# Fitting a nanobody to a PadR-like regulator

How does a binder cover a surface where charged side chains and aromatic rings lie side by side? Rings offer area to pack against, but burying a charge is costly unless a polar partner replaces the displaced water. The target, a bacterial transcriptional regulator of the PadR-like family, poses this problem at a site spanning helices and strands. All structures and binding outcomes here are computed rather than measured.

Target sequence: MATKALIAASTKPMVLSILSYGENYGYNIIQEVERMSGGELQWTDAMLYPVLKRMEKEKLISSRWVKTESGRKRKYYKITDTGRAKLTEEKTQWLNVNTIFESLWGNQDRLSLTEIQIPIQ

Starting nanobody sequence: QVQLVETGGGLVQPGGSLKLSCAASGSTSGILEMGWYRQAPGKQRELVATMLRDDSTYSEDSVKGRFTISRDNAKNTVYLQMNSLKPEDTAVYYCNAEVRGRGLTDYWGQGTQVTVSS

Numbering runs sequentially along each chain and follows no antibody scheme. Each variant is made from, and compared with, the baseline, meaning the best design so far.

## 1. D106F

Is D106F a neutral change as far as predicted binding goes?

Result: No, it is highly detrimental. In the binder's CDR3, D106 forms a salt bridge with target R72. Phenylalanine has no charge to offer, which may explain the loss, although the variant's modelled position is too uncertain to show what the ring touches. D106 stays.

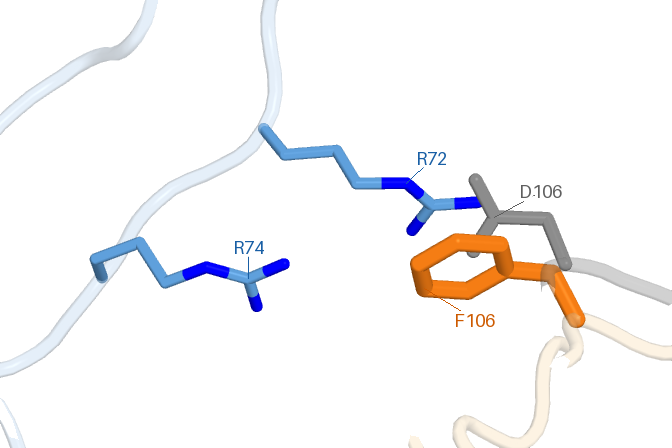
D106F is shown with the old side chain in gray, the new one in orange, and target R72 and R74 in blue. Each close-up shows one of several predicted models, with close polar atoms joined by dashes; the text goes by what most predictions agree on, which may be fewer bonds.

## 2. R53W

Can R53W be regarded as beneficial for modelled engagement of the target?

Result: Yes, it is beneficial. The CDR2 arginine only grazes target D45, whereas tryptophan lies against the target's helical residues D45, A46 and Y49. Binder L52 also shifts its packing from target W65 to Y49. A broad ring probably covers surface that arginine leaves unused. R53W joins the baseline.

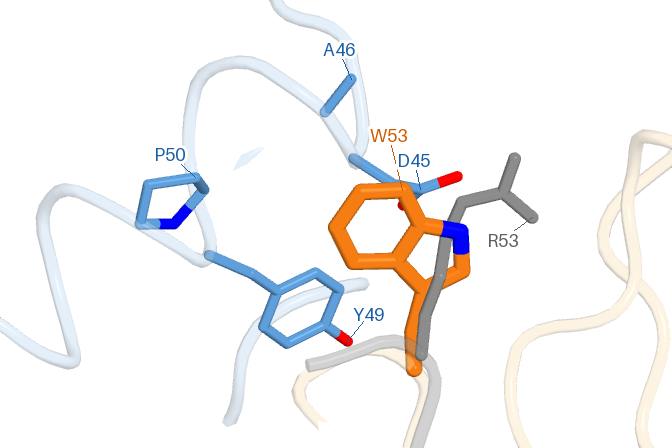
R53W is shown beside target D45, A46, Y49 and P50.

## 3. T28I

For predicted binding, is the T28I variant an upgrade or a downgrade?

Result: Neither; it is a sideways move. At this CDR1 position, neither threonine nor isoleucine keeps a lasting contact with the target, so the added hydrophobicity apparently has nothing to act on. T28 is kept.

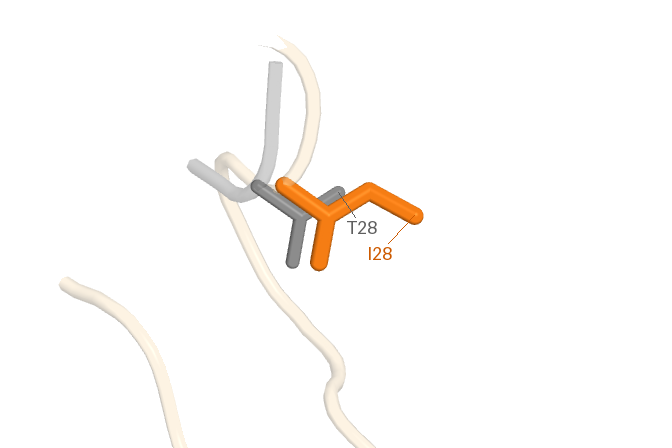
T28I is shown with no target residue near enough to draw.

## 4. L52Y

Is the L52Y variant expected to be a poorer binder than the baseline?

Result: Yes, a far poorer one. In CDR2, L52 rests against target Y49 and K75. Tyrosine keeps K75 but trades Y49 for target W65. Although binder E33 gains packing against target R72, binder S56 loses its packing against target K75, and binder Y58 its hydrogen bond to target K73. The larger ring may crowd its neighbors. L52 stays.

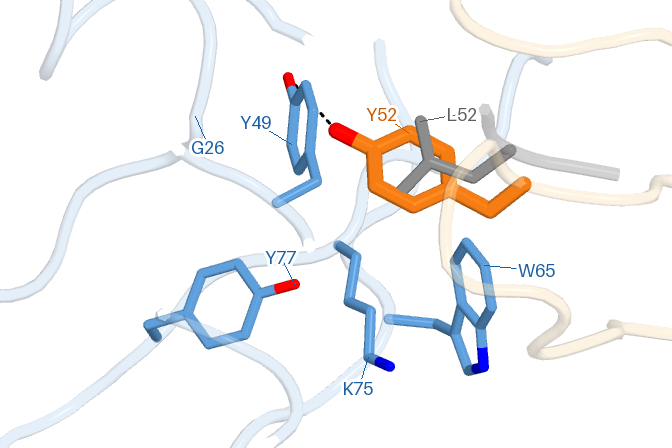
L52Y is shown among target residues including Y49, W65 and K75.

## 5. S56E

Would S56E be predicted to hurt how this binder sticks to the target?

Result: Yes, badly. In CDR2, S56 touches target K75 and hydrogen-bonds to it. Glutamate forms a salt bridge there, but binder D54 loses its own bridge to that lysine, and binder L52 and D54 both leave target Y49. New contacts elsewhere, with target W65, R72 and K73, do not compensate. The long acid may displace a partner that already suits the lysine. S56 is kept.

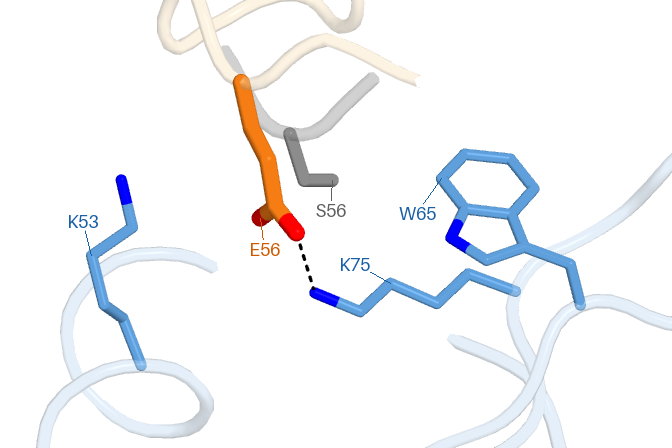
S56E is shown with target K53, W65 and K75.

## 6. D54F

Is the D54F variant computed to bind less or more avidly than the baseline?

Result: Less avidly. In CDR2, D54 lies against target Y49, forms a salt bridge with target K75 and makes a backbone hydrogen bond with target K53. Phenylalanine gives up both polar links to cover target D45, A46 and Y49, while binder W53 loses the latter two. The adjacent rings seem to compete for one patch. D54 stays.

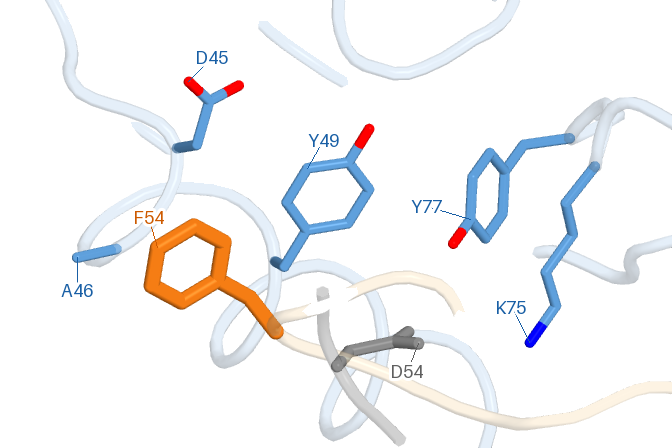
D54F is shown near target D45, A46, Y49 and K75.

## 7. E33Q

Is E33Q a neutral change for modelled binding?

Result: No, it is beneficial. In CDR1, E33 forms a salt bridge with target R72; glutamine instead hydrogen-bonds to the backbone of target K73, while binder Y58 loses its hydrogen bond to that residue. Binder E98 and D106 already pair with the arginine, so another acid may be redundant, whereas an amide can donate a hydrogen bond and costs less to bury. E33Q joins R53W in the baseline.

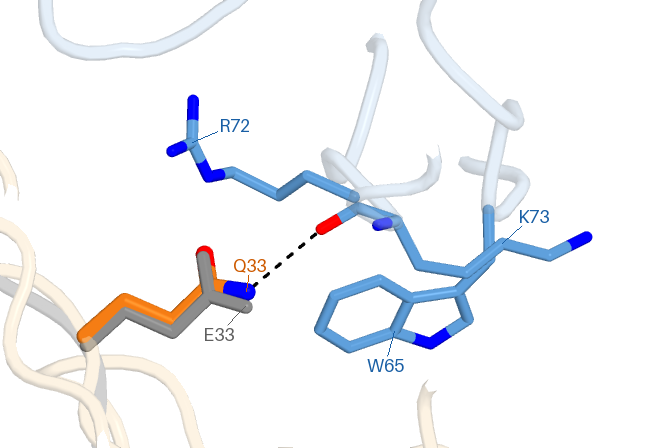
E33Q is shown with target W65, R72 and K73.

## 8. G103R

Can G103R be regarded as beneficial for predicted engagement of the target?

Result: No, it is inconsequential. Glycine and arginine alike only brush target Y27 from this CDR3 position. Binder R102 gains a backbone hydrogen bond with that tyrosine, to no evident advantage. G103 is kept.

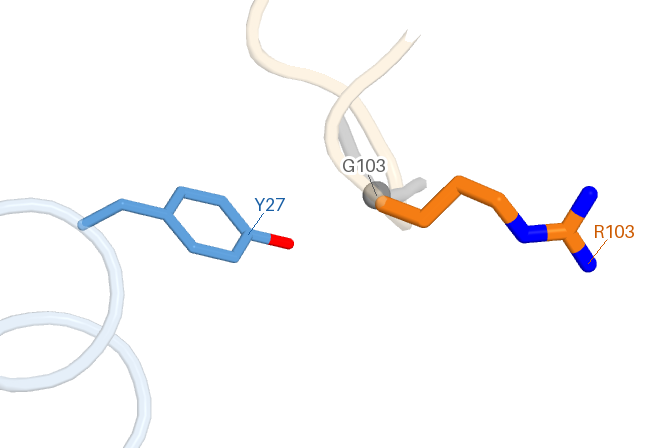
G103R is shown beside target Y27.

## 9. L32W

For computed binding, is the L32W variant an upgrade or a downgrade?

Result: A steep downgrade. In CDR1, L32 sits against target Y27 and D45. Tryptophan keeps both and also reaches target G26 and I30. Elsewhere, hydrogen bonds to target Y27 and K73 appear, while the backbone bond between binder D54 and target K53 disappears. These contacts do not explain so large a loss, though the bulky ring may strain the fit. L32 stays.

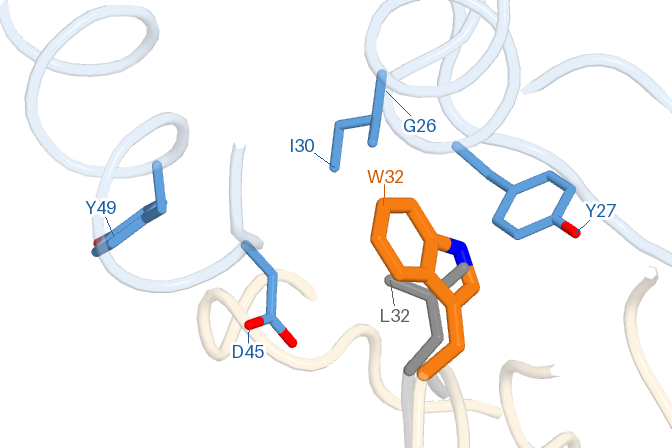
L32W is shown among target G26, Y27, I30, D45 and Y49.

## 10. W53Y

Is the W53Y variant predicted to be a poorer binder than the baseline?

Result: No, it is a better one. Both CDR2 rings cover target D45, A46 and Y49, so the contacts alone do not explain the gain. A smaller ring bearing a hydroxyl may be a closer match for this partly polar patch. The baseline now carries Q33 and Y53.

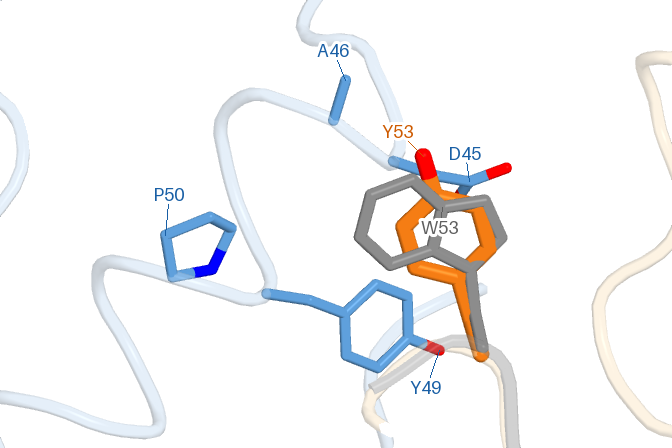
W53Y is shown with target D45, A46, Y49 and P50.

## 11. T57F

Would T57F be expected to hurt the binder's hold on the target?

Result: No, it likely has no real effect. In CDR2, T57 makes a backbone hydrogen bond with target W65, which phenylalanine merely skims. The salt bridge from binder D54 to target K75 also goes, and the contacts leave unclear why these losses are tolerated. T57 is kept.

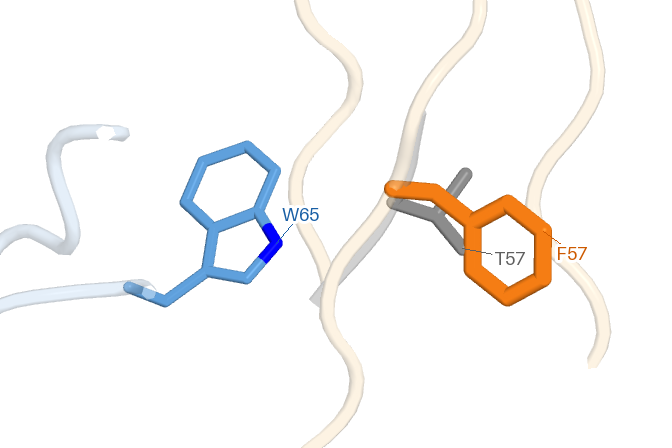
T57F is shown beside target W65.

## 12. S56D

Does the S56D variant bind less or more avidly than the baseline in the predictions?

Result: About equally avidly. Aspartate replaces the CDR2 serine's hydrogen bond to target K75 with a salt bridge and adds packing against target W65. Unlike glutamate, it leaves the contacts of binder D54 intact. Its shorter reach may be the reason, although the two acids are tested on different baselines. S56 stays.

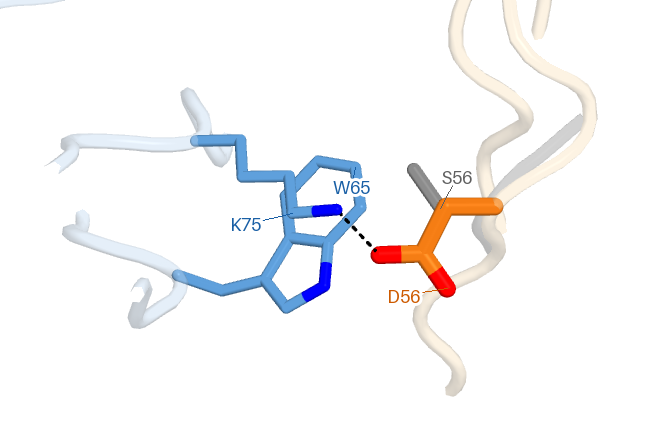
S56D is shown with target W65 and K75.

## 13. S56R

Is S56R a neutral change as far as computed binding goes?

Result: No, it is severely detrimental. Arginine stretches from CDR2 to form a salt bridge with target E56 and a hydrogen bond with target Y77, but it puts positive charge beside target K75, the serine's hydrogen-bond partner. Binder D54 loses its bridge to that lysine, and binder T57 its backbone bond with target W65. Repulsion and bulk probably outweigh the gains. S56 is kept.

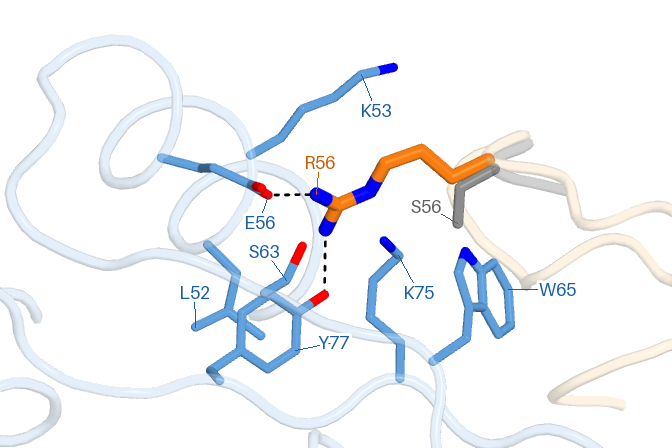
S56R is shown among target residues including E56, W65, K75 and Y77.

## 14. R100Q

Can R100Q be regarded as beneficial for modelled engagement of the target?

Result: No, it is detrimental. In CDR3, R100 lies along target Y27 and I30 and forms a salt bridge with target D45. Glutamine retains only the tyrosine contact, suggesting that arginine's length and charge suit this helical region. R100 stays.

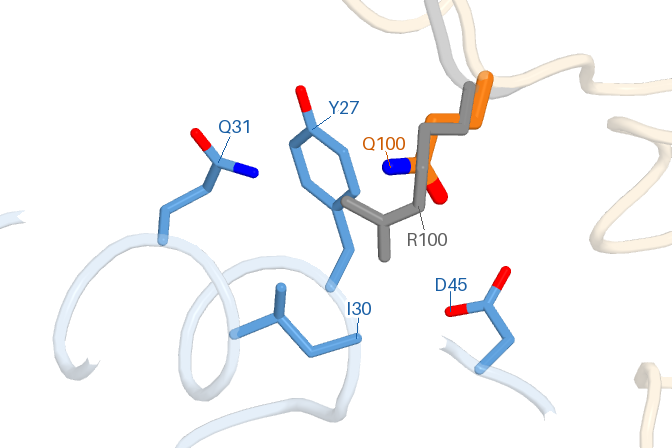
R100Q is shown with target Y27, I30, Q31 and D45.

## 15. T50F

For predicted binding, is the T50F variant an upgrade or a downgrade?

Result: A major downgrade. In CDR2, T50 nestles against target W65. Phenylalanine also reaches target K73, but binder Q33 loses its bond to that residue's backbone, binder L52 leaves target Y49, and binder T57 loses its backbone bond with target W65. The ring may wedge the surfaces apart. T50 is kept.

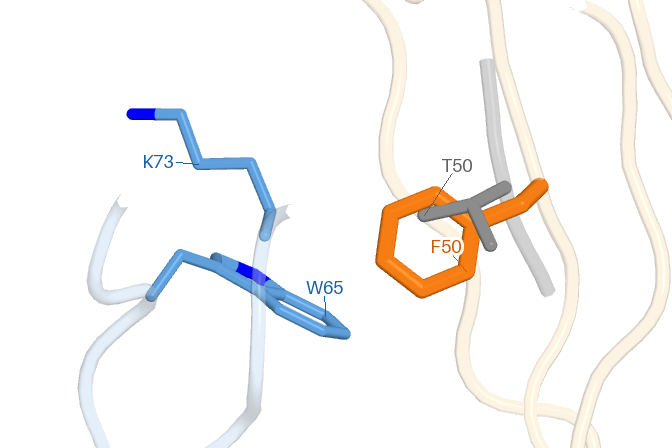
T50F is shown beside target W65 and K73.

## 16. Y53K

Is the Y53K variant expected to be a poorer binder than the baseline?

Result: Yes, a poorer binder. In place of the CDR2 tyrosine, lysine still touches target D45 and Y49 and adds a salt bridge to the aspartate, but loses target A46. Taken with the starting arginine, this suggests that aromatic coverage is worth more here than positive charge. Y53 stays.

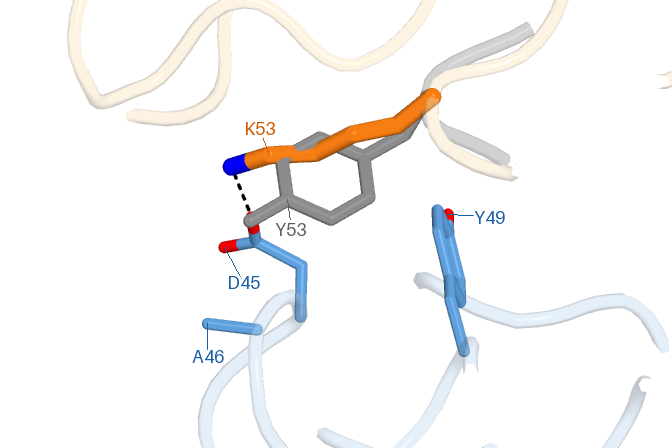
Y53K is shown with target D45, A46 and Y49.

## 17. L52N

Would L52N be predicted to hurt how this binder sticks to the target?

Result: No, it likely makes no real difference. Asparagine exchanges the CDR2 leucine's contacts with target Y49 and K75 for packing against target W65. Binder Q33 gains packing and a hydrogen bond with target R72, while binder T57 loses its backbone bond with target W65. Given the result for tyrosine, size may matter more here than hydrophobicity. L52 is kept.

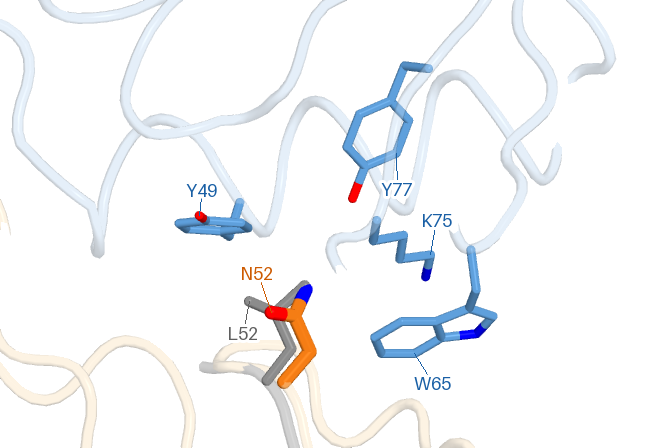
L52N is shown among target Y49, W65, K75 and Y77.

## The final design

The best design carries E33Q+R53Y, the tyrosine arriving by way of tryptophan. It is predicted to bind far better than the starting nanobody, and its interface is modelled with confidence.

Final sequence: QVQLVETGGGLVQPGGSLKLSCAASGSTSGILQMGWYRQAPGKQRELVATMLYDDSTYSEDSVKGRFTISRDNAKNTVYLQMNSLKPEDTAVYYCNAEVRGRGLTDYWGQGTQVTVSS

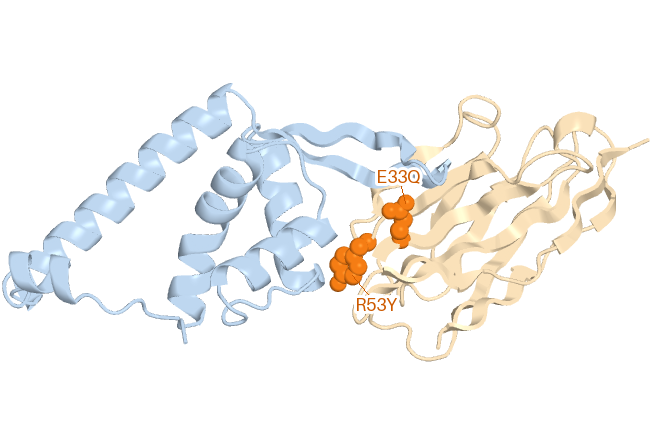
The final complex shows the target in pale blue, the binder in pale orange, and the E33Q+R53Y side chains as orange spheres.

## What this target wants from a binder

Against the target's helices, the predictions favor an aromatic residue at binder position 53, with tyrosine the best of those tried, covering target D45, A46 and Y49. Binder L32, R100 and L104 gather around target Y27. Leucine is preferred to tryptophan at 32, and the long, positive side chain at 100 also pairs with target D45.

Along the strands, the predictions favor selectively placed acids: binder D54 for target K75, and binder D106 for target R72, alongside the unvaried binder E98. Binder position 33 does better as a neutral amide that reaches the backbone of target K73. Binder L47 and Y58, also unvaried, supply packing in this region, while binder positions 50, 52 and 56 are best kept compact.

The predictions argue against large rings at binder positions 32, 50, 52, 54 and 106, and against long charged side chains at 56, whatever their sign. They favor contacts that fit alongside existing ones, since an added salt bridge or a larger ring often comes at a neighbor's expense.